Nanobody mutations against Segatella copri serine acetyltransferase

The starting design is a 120-residue nanobody that sits against a patch of strands and loops on serine acetyltransferase from Segatella copri, touching it with all three CDRs and part of the framework. Structures and binding outcomes here all come from computation, with nothing measured. Numbering runs sequentially along each chain, without an antibody scheme.

Target sequence: MGGGKLMYAYHFLKHRRMCLKYGMYIGLNAVGKGFFIVHPGFIRIDSWVHIGENCTVLPMVLFGRAHPIDGTEIFVGDNCYVGTGATILGPIRIGNNVTIAAGAVVTKDVPDNVIVAGVPAKIVKYKI

Starting nanobody: QVQLVESGGGLVQAGGSLRLSCAASGSIDRIYEMGWYRQAPGKQREVVATSLSNGRTYYADSVKGRFTISRDNDKNTVDLQMNNLKPEDTADYYCRASAARGGGLLDAYWGQGTQVTVSS

Here is the predicted structure of the unmutated complex.
Amino acid sequence: MGGGKLMYAYHFLKHRRMCLKYGMYIGLNAVGKGFFIVHPGFIRIDSWVHIGENCTVLPMVLFGRAHPIDGTEIFVGDNCYVGTGATILGPIRIGNNVTIAAGAVVTKDVPDNVIVAGVPAKIVKYKI
Amino acid sequence: QVQLVESGGGLVQAGGSLRLSCAASGSIDRIYEMGWYRQAPGKQREVVATSLSNGRTYYADSVKGRFTISRDNDKNTVDLQMNNLKPEDTADYYCRASAARGGGLLDAYWGQGTQVTVSS
Repeated sequence: MGGGKLMYAYHFLKHRRMCLKYGMYIGLNAVGKGFFIVHPGFIRIDSWVHIGENCTVLPMVLFGRAHPIDGTEIFVGDNCYVGTGATILGPIRIGNNVTIAAGAVVTKDVPDNVIVAGVPAKIVKYKI
Repeated sequence: QVQLVESGGGLVQAGGSLRLSCAASGSIDRIYEMGWYRQAPGKQREVVATSLSNGRTYYADSVKGRFTISRDNDKNTVDLQMNNLKPEDTADYYCRASAARGGGLLDAYWGQGTQVTVSS
């Protein structure tokens, strides 16, 4: 998004203050437009996590990696819903219109238009 | 099963250009995404550019405006045009693809890498 340096700095500082207030960490450019947090709480979305537009992430979701030397980037597409307590271990690509059920552990790339659940996560339903 | 073969790496002076190419072959039902990653000595592997599902592309901030990713779905290839190269672009470059196998979750495939060295 374009804009002057002053506008960018203002949004950065406001973003930082909100994260500290709610005990959260969200990298400045990690999320797309329409990102929605249902309940403020423990959410850590580092700058190497890329979440698309119109996504919802519930509390206690972990975006992580199995080992420090593994690739770091996690991509989540548009219109995704990530349930409470889900764990997403990168490097991984999650498609569009994906629902990740509460508590799921996702360690493989996920195609578009599915619901995944379980440990390890598997497709439980295809969305239209 | 699925093999990714990179080409186009080499030595180039700062300000120069290179074009990397990656071709996927083997038993492929469907390739969902293809992209380029790189790893410099002493650093973690990072995404450079990728062709996401739904036709969107992603570029790391450090390469925006200088690198262009293009994909040919008929040939299952992805190319990375790298212009105005800088010494900090020096790294091993890896192709990654996400492909369907039998209707389950997608498998990730990596190429063996191609070295790009940008001298000052």

The target's Arg93 is surrounded by the binder's Glu33, Tyr37 and Thr50. Nearby, the binder's Val47, Leu52 and Tyr58 cover target Phe75, while its Arg56 pairs with target Glu53 and Asp78. CDR3 lies along the target's Lys108 to Pro111 loop and reaches Ile123. Each trial mutates the binder and is compared with the incumbent, the best design up to that point.

Trial 1 is Gly103→Arg in CDR3, and the modelled interaction gets weaker. The glycine only grazes the target's Ile123. A long, charged side chain may be hard to fit there, but the variant has no reliable pose to check this against.

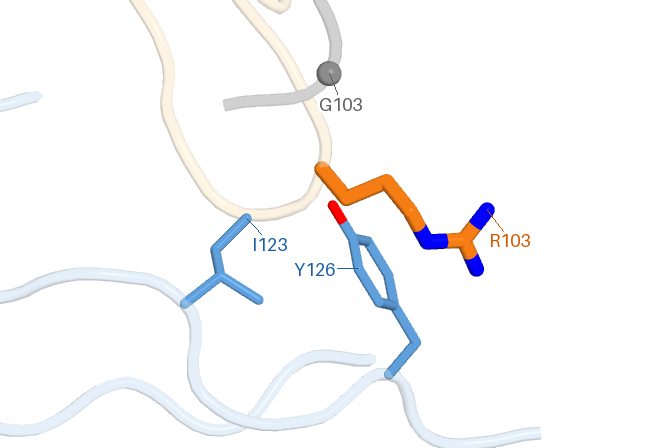
Gly103→Arg overlaid on the earlier pose near target Ile123 and Tyr126, with the old side chain gray, the new one orange and target residues blue. Here and below, any dashes link polar atoms that lie close in one sampled model; the text goes by what most predictions agree on, which may be fewer bonds.

Trial 2 combines Arg96→Gln and Leu106→Lys in CDR3, leaving the modelled interaction far weaker. In the incumbent, Arg96 forms a salt bridge with target Asp109, while Leu106 hydrogen-bonds to that residue backbone to backbone and rests against it and Pro111. Glutamine removes a charge and lysine puts one in place of a hydrophobic group. The variant cannot be placed with confidence, and either change could be responsible.

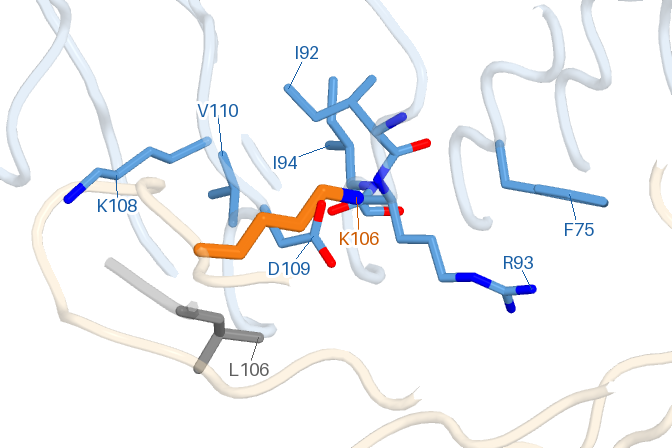
Leu106→Lys overlaid on the earlier pose, with target residues including Lys108, Asp109 and Val110.

With Arg56→Met in CDR2, trial 3 weakens the modelled interaction. Methionine is long and flexible but cannot replace the arginine's salt bridges to target Glu53 and Asp78. Lost charge pairing is the likely cause, although the new pose is uncertain.

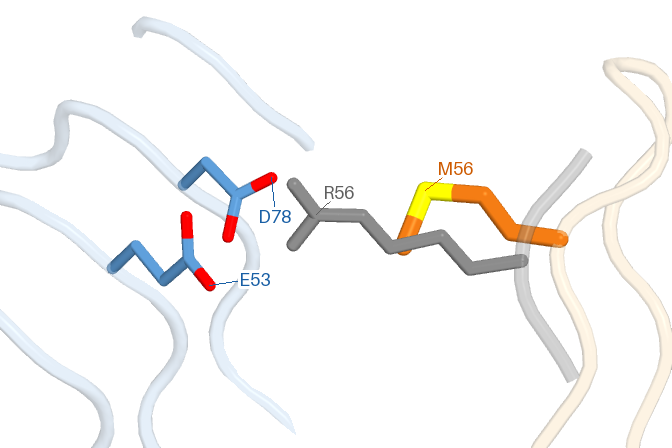
Arg56→Met overlaid on the earlier pose beside target Glu53 and Asp78.

Trial 4 pairs Thr50→Arg in CDR2 with Leu106→Gln, and the modelled interaction becomes much weaker. The threonine touches target Phe75 and hydrogen-bonds to Arg93, so an arginine would bring bulk and like charge to that spot. Glutamine also makes the side chain facing target Pro111 polar. No dependable pose emerges, and the two effects cannot be separated.

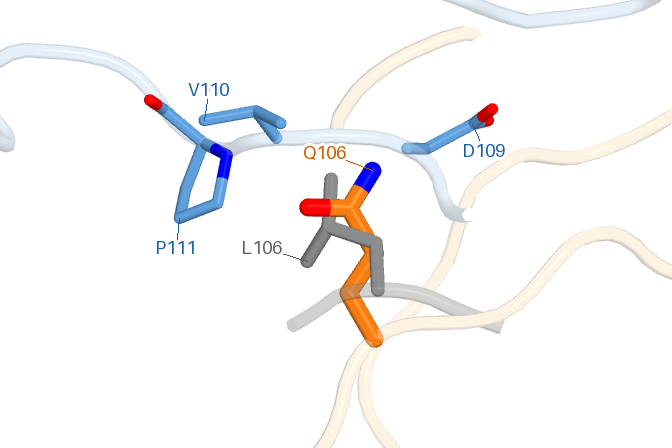
Leu106→Gln overlaid on the earlier pose next to target Asp109, Val110 and Pro111.

In trial 5, the CDR2 mutations Leu52→Tyr and Ser53→Thr give a weaker modelled interaction. The leucine lies against target Phe75 and the serine hydrogen-bonds to target Asp112. Both replacements are larger, so crowding is plausible, but the pose is too uncertain to show it.

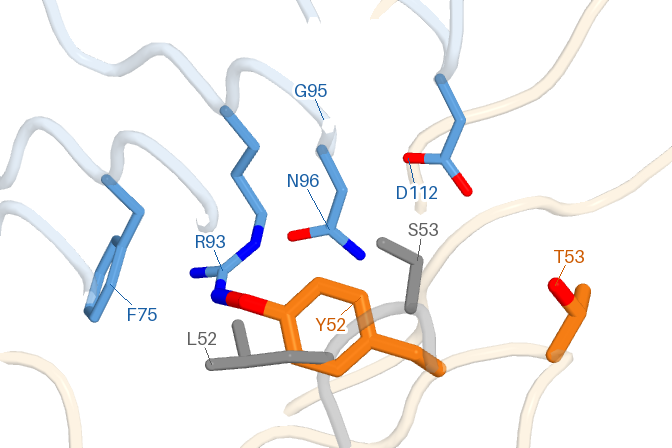
Leu52→Tyr and Ser53→Thr among target Phe75, Arg93, Asn96 and Asp112.

Trial 6 makes Arg96→Tyr alone, and the modelled interaction weakens sharply. The original arginine sits close to the like charge of target Arg93, but it also pairs with target Asp109, as tyrosine cannot. Although the variant lacks a trustworthy pose, this result and trial 2 both fit the idea that the salt bridge outweighs the repulsion.

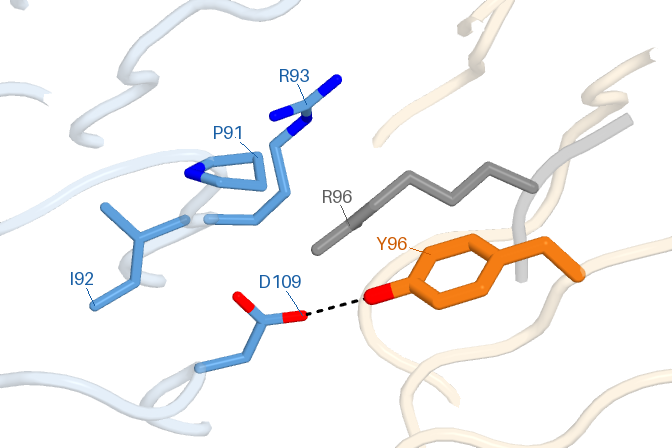
Arg96→Tyr near target Pro91, Ile92, Arg93 and Asp109.

Asn54→Tyr in CDR2, trial 7, leaves the modelled interaction about the same. A hydrogen bond to target Asp78 gives way to contact between the new ring and target Asn96. The exchange appears roughly even, and the incumbent keeps its asparagine.

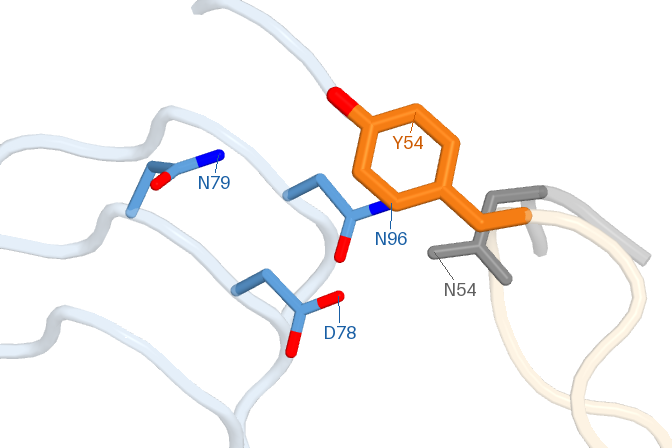
Asn54→Tyr with target Asp78, Asn79 and Asn96.

Trial 8 joins Ile28→Ser in CDR1 to Gly103→Asn, and the modelled interaction gets weaker. Ile28 has no lasting contact with the target, and Gly103 only brushes target Ile123. With no reliable pose for the variant, the contacts do not explain the loss.

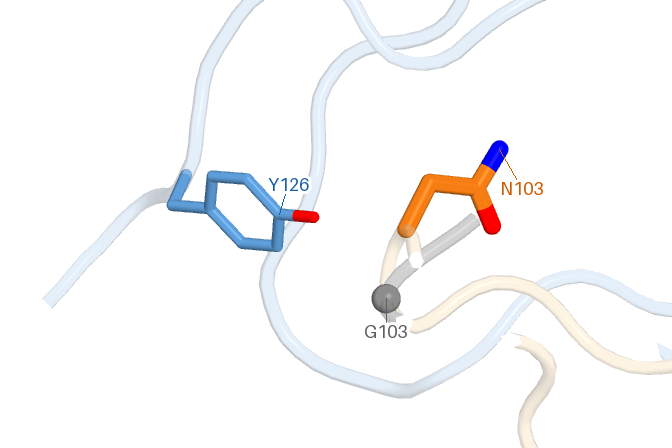
Gly103→Asn overlaid on the earlier pose near target Tyr126.

Trial 9 joins Gly103→Asn to Gly104→Glu, and the modelled interaction gets stronger. Where both glycines only skimmed target Ile123, Asn103 now lies against it and forms a backbone-to-backbone hydrogen bond. Glu104 makes no consistent contact. The binder's Gly102 backbone gains a hydrogen bond to target Tyr126, and its Tyr32 gains one to the Asp109 backbone along with contact to Val110. Meanwhile, binder Leu106 gives up its hold on Asp109 and Pro111.

Replacing two flexible glycines may favor a different loop shape. Neither mutation can be credited alone, especially as Asn103 also appears in trial 8. Both pass into the new incumbent.

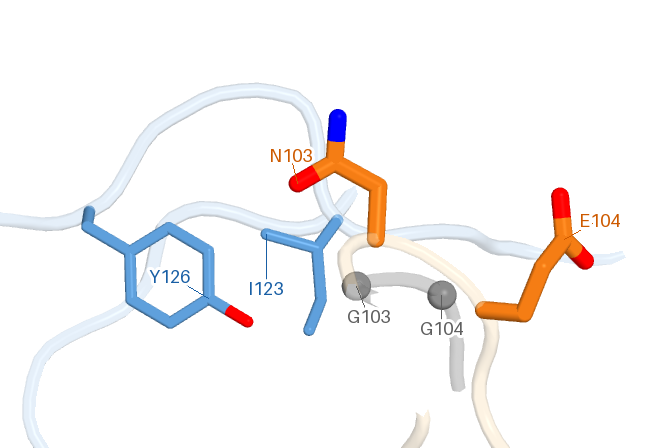
Gly103→Asn and Gly104→Glu beside target Ile123 and Tyr126, with the old binder overlaid on the new pose.

Trial 10, Leu106→Ile, makes the modelled interaction far weaker. The leucine now has only glancing contact with target Lys108 and Asp109, which does not account for so large a loss. Isoleucine branches closer to the backbone and might disturb the CDR3 shape, but the variant's pose is unresolved.

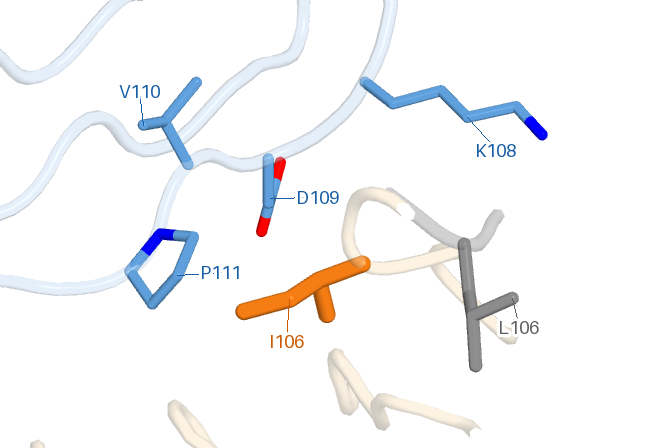
Leu106→Ile alongside the target loop from Lys108 to Pro111.

With Glu33→Phe in CDR1, trial 11 strengthens the modelled interaction. The glutamate's salt bridge to target Arg93 is gone, but the ring still lies against that arginine and extends to Ile94 and Gly95. Elsewhere, binder Arg45 gains a backbone hydrogen bond with target Gly71, and binder Ser53 meets target Asn96. An aromatic face suits an arginine side chain, and the broader contact probably more than repays the lost charge pair. Phe33 joins the incumbent.

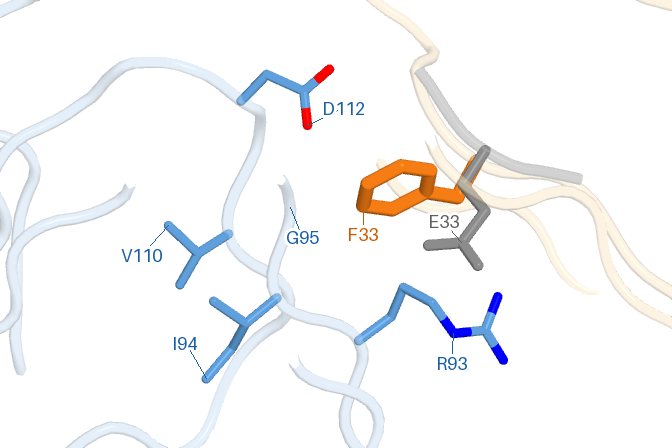
Glu33→Phe with target Arg93, Ile94, Gly95, Val110 and Asp112.

Trial 12 makes the neighboring Tyr32→Phe, and the modelled interaction gets stronger. Removing the hydroxyl ends the hydrogen bonds to the backbone of target Asp109 and Val110, while the ring stays against both residues and Pro111. Binder Phe33 loses its contact with target Ile94. These changes do not explain the gain, though the hydroxyl may have cost more to bury than its bonds returned. Phe32 is carried forward.

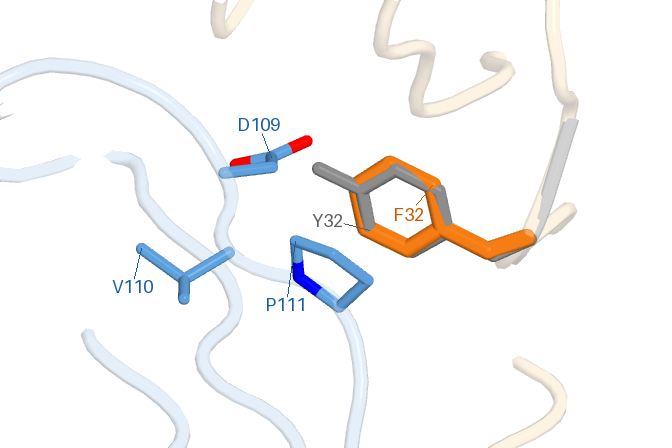
Tyr32→Phe beside target Asp109, Val110 and Pro111.

In trial 13, Ser53→Gly leaves the modelled interaction essentially unchanged. The serine touches target Asn96 and hydrogen-bonds to Asp112, whereas glycine keeps only a faint contact with Asn96. That hydrogen bond seems to add little, but the incumbent retains the serine.

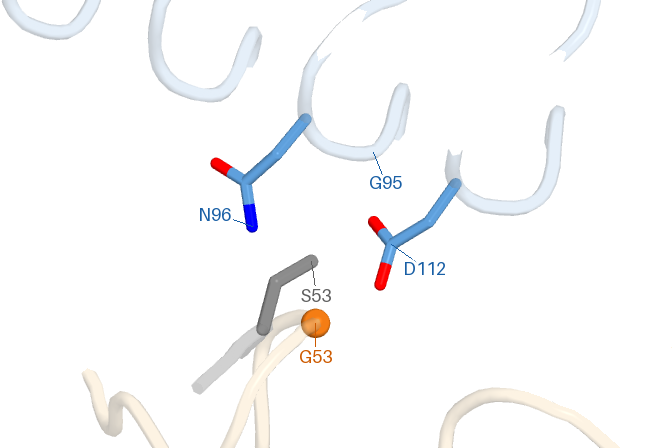
Ser53→Gly near target Gly95, Asn96 and Asp112.

Trial 14 puts Ser53→Asp at the same position, and the modelled interaction gets weaker. The aspartate holds no stable contact with the target. Binder Phe33 also loses target Gly95, and binder Arg56 loses its salt bridge to Asp78. Since glycine is tolerated, the likely problem is the added negative charge near target Asp112, more than the missing serine.

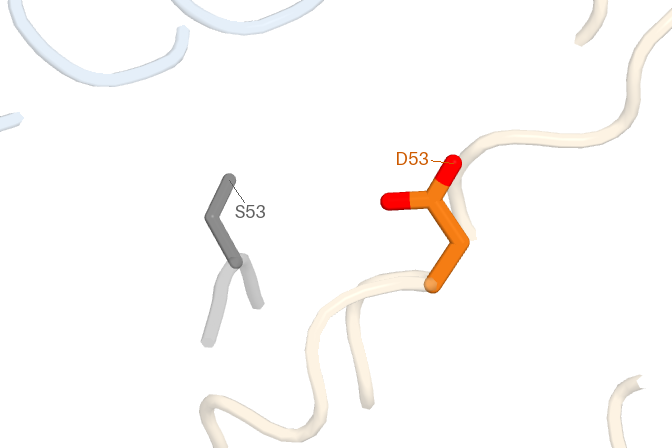
Ser53→Asp with the old binder overlaid on the new pose and no target residue close enough to draw.

Leu52→Val, trial 15, makes no real difference to the modelled interaction. The leucine by now only grazes target Arg93, while valine settles against Phe75. Binder Arg30 also reaches target Pro111, and binder Ser53 hydrogen-bonds to target Asn96. The added contacts bring no net benefit, and Leu52 stays.

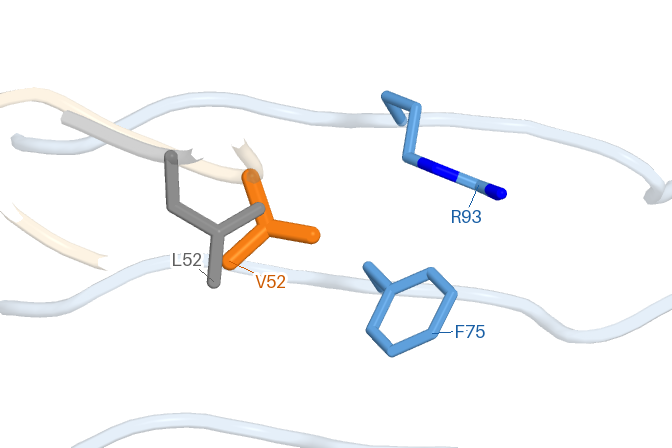
Leu52→Val with target Phe75 and Arg93.

Trial 16 combines Phe32→Asn with Asp107→Arg in CDR3, and the modelled interaction is much weaker. Asparagine trades the ring's broad contact with target Asp109, Val110 and Pro111 for a light touch on the proline. Arg107 cannot keep the salt bridge to target Lys108 and finds no other partner. Binder Asn103 also leaves target Ile123, although Leu106 returns to Asp109 and Tyr37 bonds to Arg93. The lost ring and the reversed charge may both contribute.

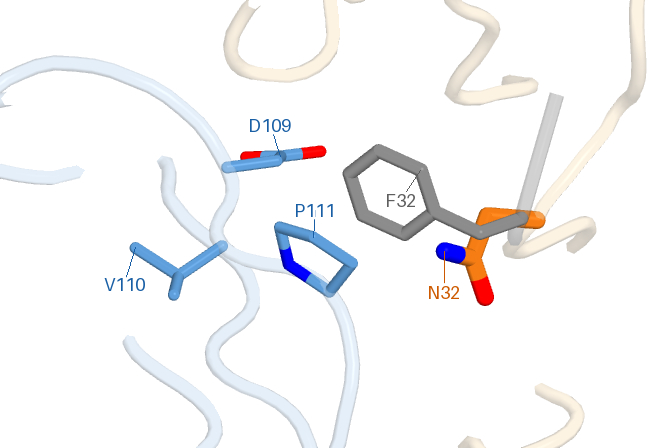
Phe32→Asn beside target Asp109, Val110 and Pro111.

In trial 17, Phe32→Val and Thr50→Asp weaken the modelled interaction. Of the ring's target partners, valine keeps only Pro111. Asp50 turns the hydrogen bond with target Arg93 into a salt bridge, while binder Phe33 shifts from Gly95 to Asp109 and binder Ser53 loses target Asn96. The new charge pair may be too little to offset the smaller hydrophobic surface, though neither mutation is tested alone.

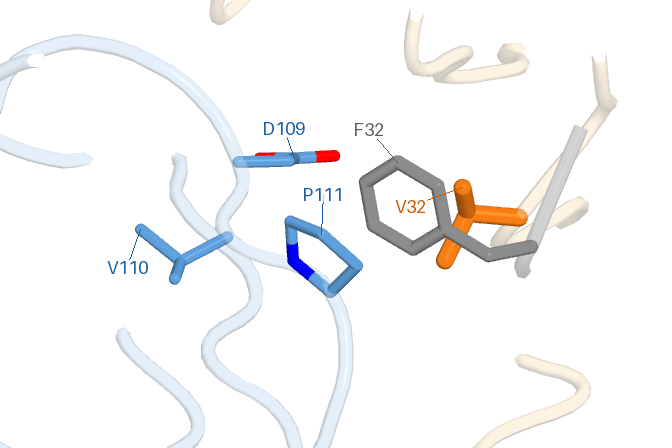
Phe32→Val beside target Asp109, Val110 and Pro111.

Trial 18 is Leu106→Tyr, and the modelled interaction becomes far weaker. Where leucine only brushes target Lys108, tyrosine lies against Asp109 and Pro111 and restores the backbone hydrogen bond to Asp109. However, binder Phe32 moves from Asp109 toward Arg93, Phe33 loses target Gly95, and Ser53 loses target Asn96. New contacts from binder Leu52 and Arg56 do not make up the difference. The larger ring may displace CDR1. Together with trial 10, this suggests that leucine's particular shape matters more than how much target it touches.

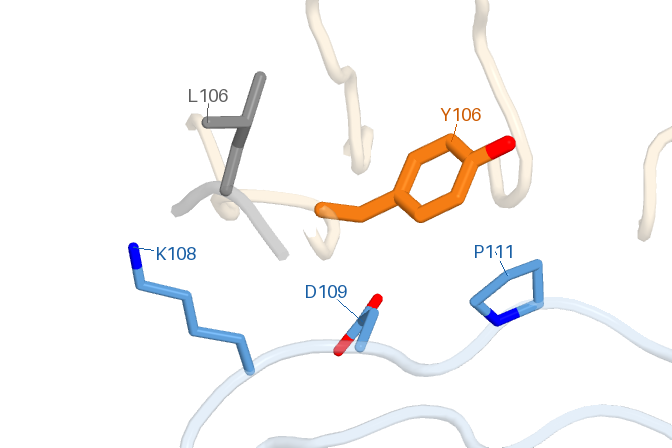
Leu106→Tyr with target Lys108, Asp109 and Pro111.

The best design overall is the incumbent from trial 12, carrying Tyr32→Phe, Glu33→Phe, Gly103→Asn and Gly104→Glu. Its modelled interaction is far stronger than that of the starting design, and its predicted interface is moderately confident.

Final nanobody: QVQLVESGGGLVQAGGSLRLSCAASGSIDRIFFMGWYRQAPGKQREVVATSLSNGRTYYADSVKGRFTISRDNDKNTVDLQMNNLKPEDTADYYCRASAARGNELLDAYWGQGTQVTVSS

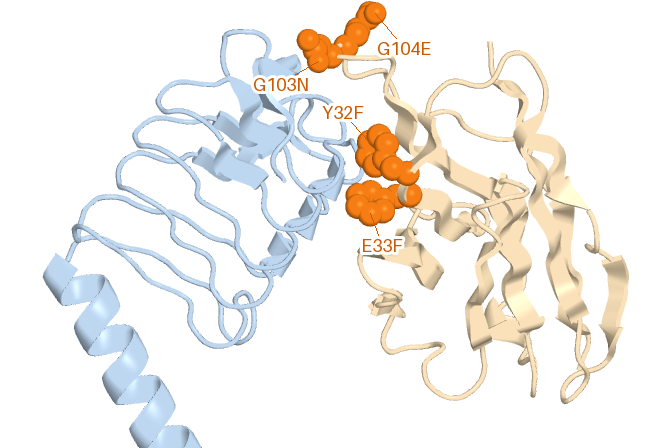
The whole final complex, with the target pale blue, the binder pale orange and the side chains that differ from the start as orange spheres.

For this target, the predictions favor phenylalanine at binder positions 32 and 33, one ring covering target Asp109 to Pro111 and the other lying against Arg93 and Gly95. They favor keeping the binder's Arg96 opposite target Asp109 and Arg56 opposite Asp78, and probably Asp107 opposite Lys108. In CDR3, they favor Asn103 and Glu104 as a pair, with the loop's backbone bonded to target Ile123 and Tyr126, and leucine at position 106. The binder's Val47, Tyr58 and Leu105 supply further hydrophobic contact, though none is varied here.

The predictions allow some freedom in CDR2, accepting valine at binder position 52, glycine at 53 or tyrosine at 54. They disfavor negative charge at 53, arginine at 103 and removal of the paired arginines. Every variant that replaces Leu106 or Thr50, or removes the ring at 32, also has a weaker modelled interaction, although the evidence for the last two comes only from double mutations.